The site on this Cyanovirin-N domain-containing protein from Rhizoctonia solani posed a mixed chemical problem: strands offering backbone hydrogen bonds and hydrophobic patches lay among loops where acidic and basic side chains sat close together. An antibody Fv had to accommodate both kinds of surface.

The target sequence was: MRFTTIVTLSFITAAFGAPFAKRQEQLNGNVLFCTERDFAGVCARTPPTDGGCKGLNDIFNRNISSFQIEPEGAFVCVLWSDANCQGSNPGGWIRASIADLSVINFENTASSYQCKSA

The starting Fv was: VH: QVQLVQSGAEVKKPGASVKVSCKASGYTFTTHYMHWVRQAPGQGLEWIGYIRPRRGVGYYNQKFKNRVTMTRDTSTSTAYMELSRLRSEDTAVYYCARLLLGNYQAEDPEDIWGQGTTLTVSS VL: DIQMTQSPSSLSASVGDRVTITCKASQSLSEYGVDFLNWYQQKPGKAPKLLIYAADNLESGVPSRFSGSGSGTDFTLTISPVQAEDFATYYCQQAYSSPLTFGAGTKLELK

This is the structural model for those sequences.
Amino acid sequence: MRFTTIVTLSFITAAFGAPFAKRQEQLNGNVLFCTERDFAGVCARTPPTDGGCKGLNDIFNRNISSFQIEPEGAFVCVLWSDANCQGSNPGGWIRASIADLSVINFENTASSYQCKSA
Amino acid sequence: QVQLVQSGAEVKKPGASVKVSCKASGYTFTTHYMHWVRQAPGQGLEWIGYIRPRRGVGYYNQKFKNRVTMTRDTSTSTAYMELSRLRSEDTAVYYCARLLLGNYQAEDPEDIWGQGTTLTVSS
Amino acid sequence: DIQMTQSPSSLSASVGDRVTITCKASQSLSEYGVDFLNWYQQKPGKAPKLLIYAADNLESGVPSRFSGSGSGTDFTLTISPVQAEDFATYYCQQAYSSPLTFGAGTKLELK
């Protein structure tokens, strides 16, 4: 029903002879997320895709305590409590570094994140 | 200067317990995991577990889960590892360590190891 | 548990040689474009020392003659040129999942 609208006008895969689905582009810059406050513990630094939802895996799922956009203001991100960018979020788009996610009541809570151009 | 200084060598009989200390200095003790790794004579490295010092919660290799307890004292910046029901195969050097896990280095250097504590378990 | 298989178990080299040590993981260590694989050097009676983190990043103070490469399950530590102080045992270690596991080690000996 609503799926057919998505299939007919936009495409992630080629359908009616349409061109290859556009790859999600990496944003310029990185997110940094860590399992402890103040960017300690286990960390990953990685460029996000524009608009793409990224799940947090076994190491990081419901286990991150700090989150940073590098450089500050390069893009914005939102953390989600459930997989596939669903559930609750801490009330908006993150634009800078948060060394202690407990200050927004999201320490050890995120299961996914997504970022977009500011 | 960042340091991890461990307690001295121990000699124990089978069935006893040992508690090794690791005093941290030169960094904020509560913001970094403290890992414990052992090495039997002539053998490789074996990870025992870690403690998250802020909350005092330990995470253990399943091999040791029923025999190991990790604790800390935040007022003295000291981590502890206690191993119970000792066996001769527990004879090893025991290290505490601040490990770099992932692709980001918060400190320079991030990777810091204690000097090791030798445990000998013999009848 | 992720098994880490190092080879060779030992090798002999002369000062000035190029040596390679390999490490194979029983499953991929890659996520987020990061390979969660470390290399350590250990000399007798001493604690291990981190050389390489996340497969190819030099730890602070480690000479550029050490380099890491590989991705996924297959990783290589290269020492070129070998120096007198490099005769030691080398361990790979995965940081992808608990329990953290090490390879069995590779002893580099003077020829």

Nothing was measured at the bench; every structure and ranking came from computational prediction. Numbering runs sequentially along each chain, and binder residues are marked VH or VL.

In the starting model, VH CDR-H3 lay against the target strand from C43 to R45, while VH Y33 and R52 hydrogen-bonded to target T35. VL Y32 nestled among target F33, T46, K54, N57 and F60, and VL F36 also leaned on F60. Each step made one or two swaps in the template, meaning the best design up to that point.

The first step was VH N103G in CDR-H3. The asparagine had paired its backbone with that of target C43, hydrogen-bonded to the backbone of target R45 and rested against that residue. The variant ranked far worse and gave no reliable pose. Glycine can still make backbone bonds, so the likely cost was the missing side chain or a more flexible loop.

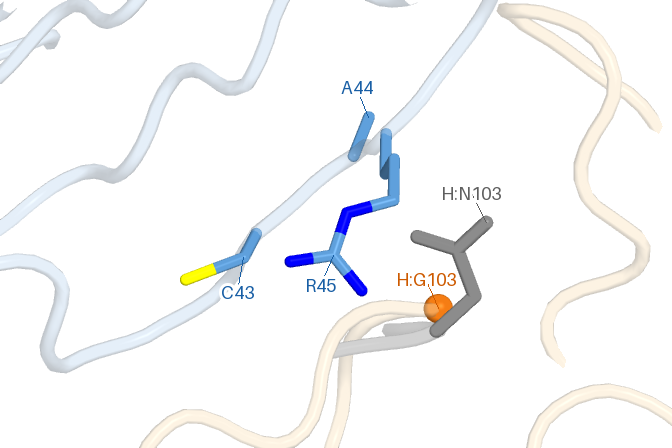
VH N103G laid onto the earlier pose, with the old side chain in gray, the new residue in orange and target C43, A44 and R45 in blue. These views use one predicted model apiece and draw its polar contacts as dashes; the text counts only contacts that most of the models share.

The second step combined VH R54K with VH Y104M. The arginine, in CDR-H2, had formed a salt bridge with target E107 while lying against the like-charged target R37; the tyrosine, in CDR-H3, had covered target L32, C43 and R45. Together the swaps ranked far worse, and the complex could not be modelled with confidence. Losing a broad aromatic surface may have mattered, but the effects of the two swaps could not be separated.

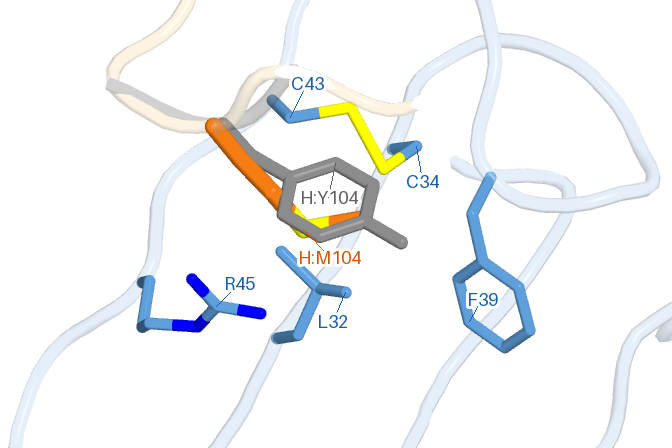
VH Y104M laid onto the earlier pose, beside target L32, C34, F39, C43 and R45.

Next came VH L101D, at a CDR-H3 leucine that had rested on target V42. This ranked far worse than the template. There was no trustworthy pose to inspect, but a carboxylate beside valine would plausibly give up hydrophobic contact and shed water without finding a polar partner.

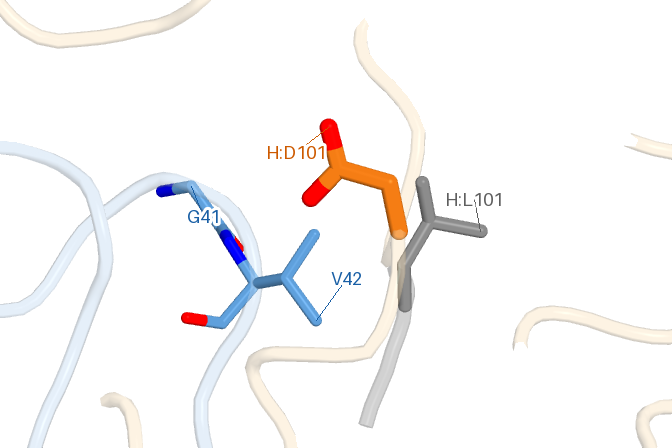
VH L101D superimposed on the earlier pose, near target G41 and V42.

The fourth step paired VH H32Y with VH L101P. The CDR-H1 histidine had only grazed target A40, while the leucine supplied the contact with target V42. Again the design ranked far worse, with no dependable placement on the target. Proline restricts the backbone and removes its amide hydrogen, so it may have distorted CDR-H3, although the tyrosine could also have contributed.

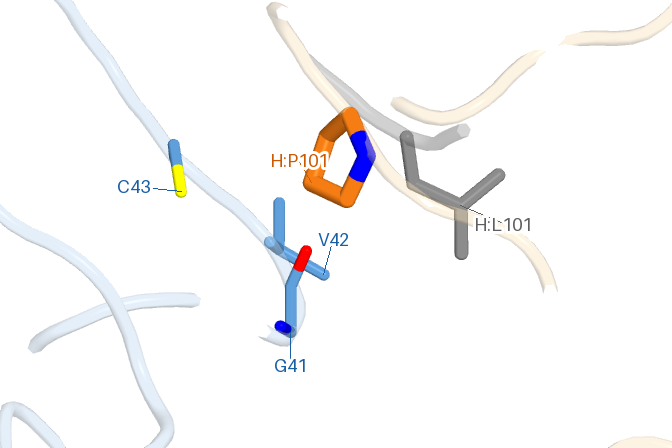
VH L101P superimposed on the earlier pose, near target G41, V42 and C43.

VL E31D shortened a CDR-L1 glutamate that had made a salt bridge with target K54 and lain against target N57. It ranked better and became the template. The aspartate kept the salt bridge and now hydrogen-bonded to N57, suggesting that the shorter side chain placed its carboxylate where it could serve both partners. Elsewhere, the bridge from VH R54 to target E107 disappeared.

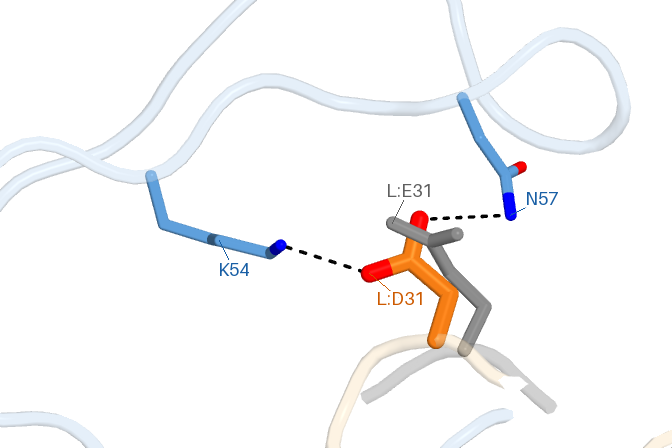
VL E31D with target K54 and N57.

The sixth step, VH N103Q, lengthened the asparagine that was still bonded to the backbones of target C43 and R45. The result ranked far worse, and no convincing pose emerged. Since both removing the amide and moving it outward by a methylene fared badly, this position probably depended on the particular reach or backbone preferences of asparagine.

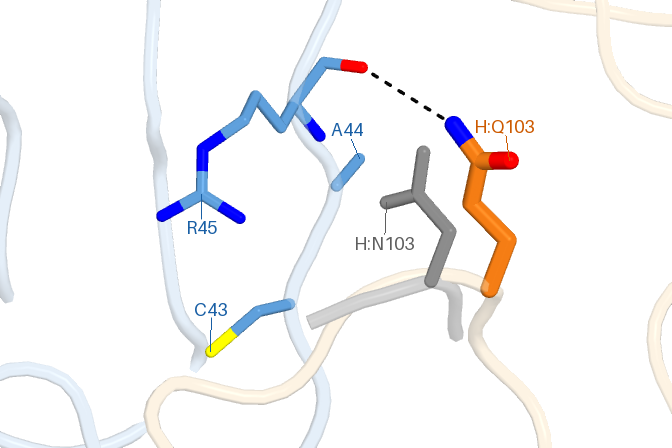
VH N103Q with target C43, A44 and R45.

VH L101V and VH Y104F then went in together, trimming the leucine on target V42 and the tyrosine on target L32, C43 and R45. The pair ranked worse. Both new residues kept those partners, though VL F36 lost its contact with target F60. A shorter aliphatic side chain or the missing hydroxyl might have altered how the Fv sat, but neither swap was tested alone.

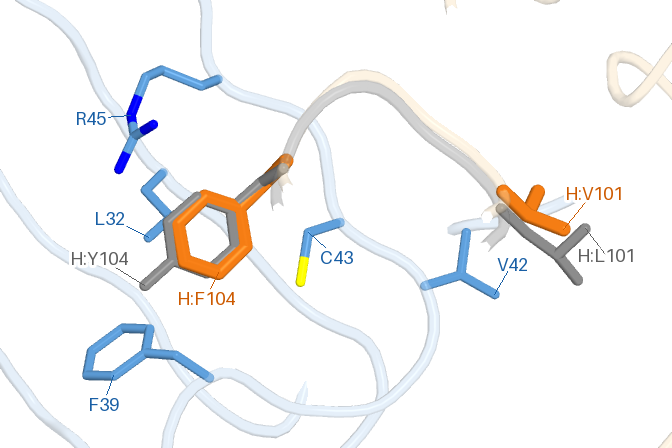
VH Y104F and L101V among target L32, F39, V42, C43 and R45.

In CDR-H2, VH R55K replaced an arginine that had just brushed target N108. The ranking was essentially unchanged, and the template kept its arginine. Lysine made the same glancing contact, as one might expect of a peripheral position able to hold either long cation.

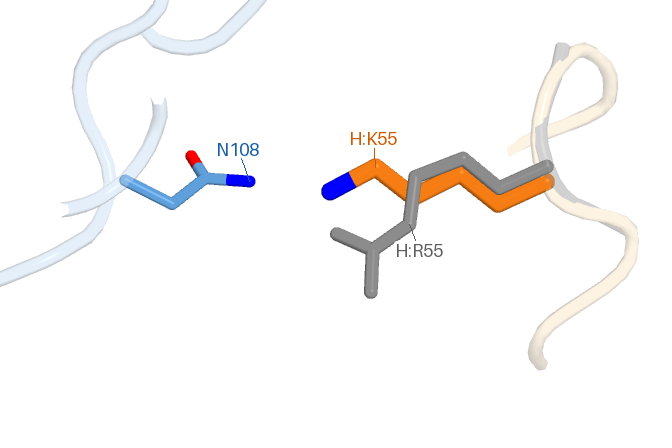
VH R55K beside target N108.

The ninth step was VH T31R, at a CDR-H1 threonine in faint contact with target E36, A40 and G41. This design ranked better, so the arginine was carried forward alongside VL D31. It hydrogen-bonded to the backbone of target D38, and the salt bridge between VH R54 and target E107 returned. The longer side chain apparently reached a backbone acceptor that threonine could not; no salt bridge to D38 was seen.

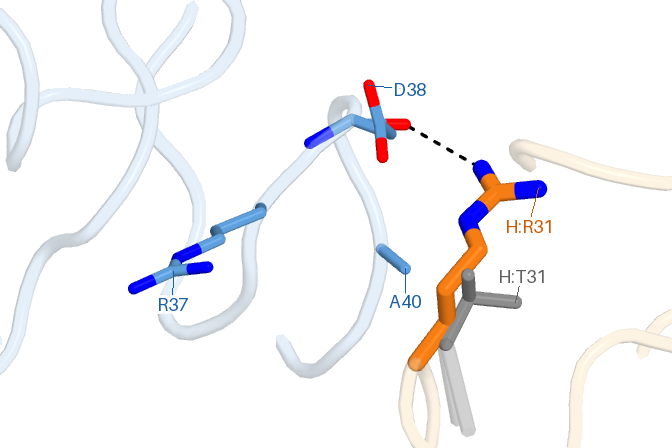
VH T31R with target R37, D38 and A40.

VL A95T enlarged a CDR-L3 alanine that had scarcely reached target I59. It ranked worse than the new template. Threonine touched I59 just as lightly, so the contacts did not explain the drop.

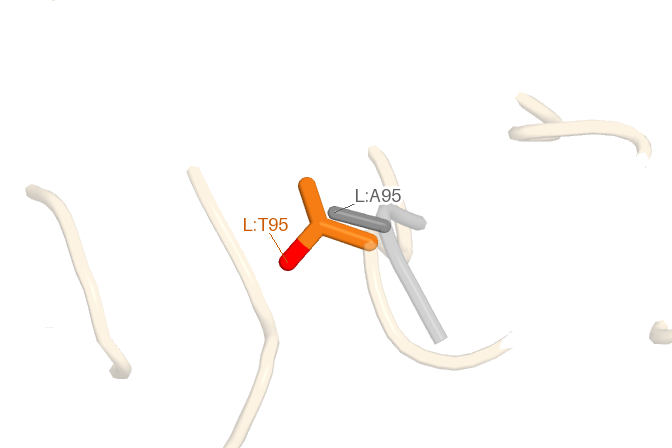
VL A95T, with no target residue near enough to be drawn.

VH R52K changed a well-connected CDR-H2 arginine, which had made a salt bridge with target E36 and hydrogen bonds to target N63 and the backbone of target T35. The lysine version ranked worse. Of those interactions it retained only the bond to N63. The VH R54 bridge to target E107 and the VL D31 bond to target N57 also went, although VL Y32 gained a bond to the backbone of target G55. A single ammonium group probably could not span the partners that the broad guanidinium had held together.

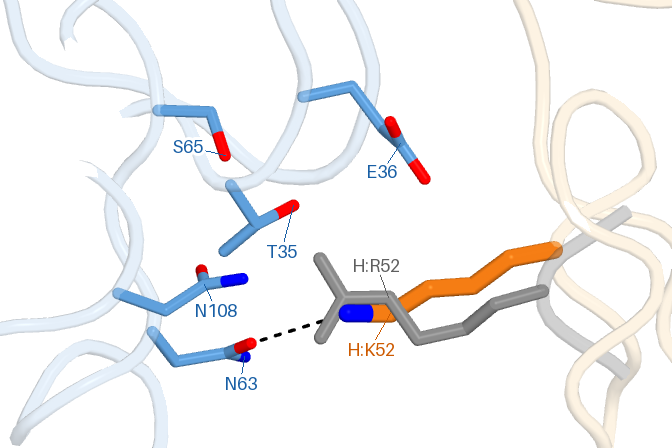
VH R52K among target T35, E36, N63, S65 and N108.

The twelfth step, VH H32F, replaced the histidine that skimmed target A40 and G41. Phenylalanine ranked worse and made no persistent contact with the target. So little contact was lost that the cause was uncertain; perhaps histidine helped to shape CDR-H1.

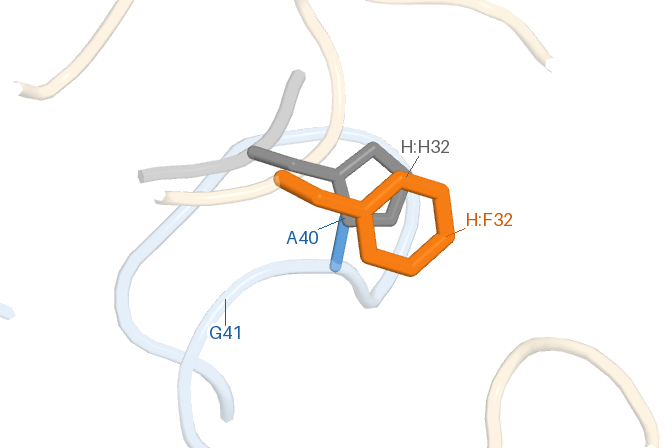
VH H32F near target A40 and G41.

VH H32R put a long cation in place of the same histidine, at the edge of target A40 and G41. It too ranked worse. Arginine only grazed G41, while contacts shifted elsewhere: VH Q105 bonded to the backbone of target G41 and VL S97 settled against target D58, but VL D31 lost its bond to target N57 and VL F36 lost the contact it had by then with target I59. With both an aromatic and a charged replacement disfavored, the compact polar ring seemed the better fit here.

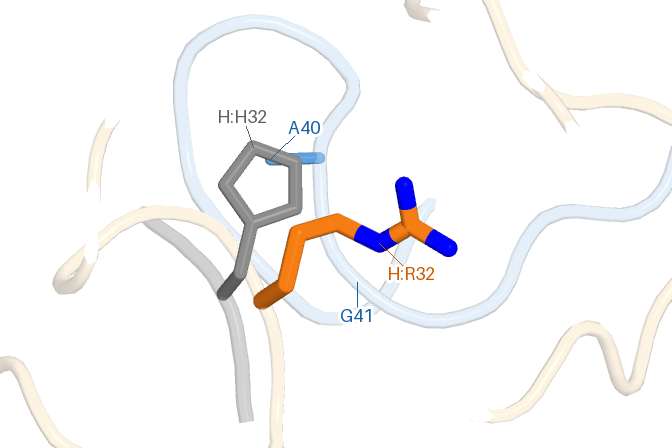
VH H32R near target A40 and G41.

VL D31R reversed the charge of the aspartate that had engaged target K54 and N57. The reversal ranked worse. Arginine gave up both interactions and bonded to the backbone of target G55 instead. VL Y32 traded its contact with target K54 for one with Y113, VL F36 moved from target I59 to F60, and the VL Y96 backbone bonded to target N57. These gains apparently did not make up for putting a positive charge where an acid had paired with lysine.

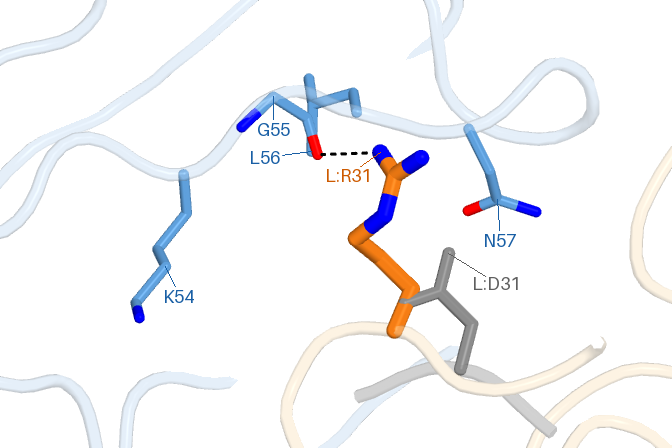
VL D31R with target K54, G55, L56 and N57.

The fifteenth step combined VH Q105T in CDR-H3 with VL S98R in CDR-L3, where neither original residue had been in steady contact with the target. The combination ranked better, and both swaps were kept. VH T105 still made no lasting contact, whereas VL R98 formed a salt bridge with target D58, along with hydrogen bonds involving the backbone of each residue. VL S97 also came against D58, and VL F36 left target I59. Engaging that acidic loop residue was the likeliest explanation, though without separate variants the gain could not be assigned to either swap.

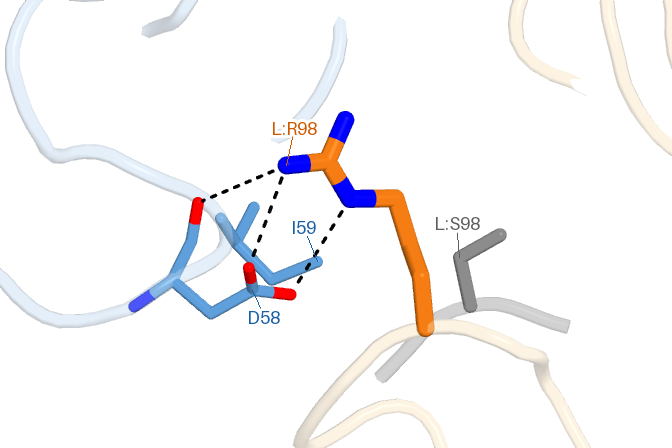
VL S98R with target D58 and I59.

The best design overall thus carried VH T31R and Q105T together with VL E31D and S98R. It ranked far better than the start, and its interface was predicted with moderate confidence. In that model VH R31 also rested on target A40, while VH R54 remained against target R37 without its intermittent bridge to E107.

Its sequence was: VH: QVQLVQSGAEVKKPGASVKVSCKASGYTFTRHYMHWVRQAPGQGLEWIGYIRPRRGVGYYNQKFKNRVTMTRDTSTSTAYMELSRLRSEDTAVYYCARLLLGNYTAEDPEDIWGQGTTLTVSS VL: DIQMTQSPSSLSASVGDRVTITCKASQSLSDYGVDFLNWYQQKPGKAPKLLIYAADNLESGVPSRFSGSGSGTDFTLTISPVQAEDFATYYCQQAYSRPLTFGAGTKLELK

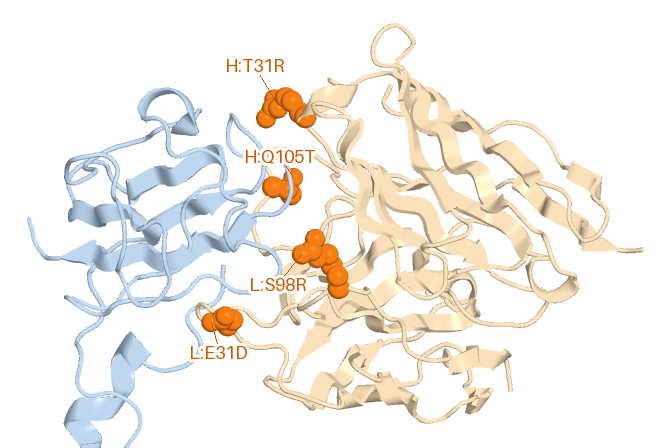
The whole final complex, with the target in pale blue, the binder in pale orange and the side chains that differ from the start as orange spheres.

Taken together, the predictions favored a binder that preserved its CDR-H3 fit: leucine at VH 101 on target V42, asparagine at VH 103 along the backbone of target C43 and R45, and tyrosine at VH 104 over target L32, C43 and R45, though that tyrosine was only ever changed in paired swaps. They also favored arginine at VH 52 to link target T35, E36 and N63. VH Y33 and the extensively packed VL Y32 remained in the interface, but alternatives were never tested.

Around that core, the models preferred a short acid at VL 31 for target K54 and N57, an arginine at VH 31 to reach the backbone of target D38, and probably an arginine at VL 98 for target D58. They disfavored an acid at VH 101, a cation at VL 31, a change of length at VH 103, and larger residues at VH 32 or VL 95. Even swaps that conserved charge or functional group could be costly where a side chain had several partners, so reach and shape appeared to matter as much as chemical class.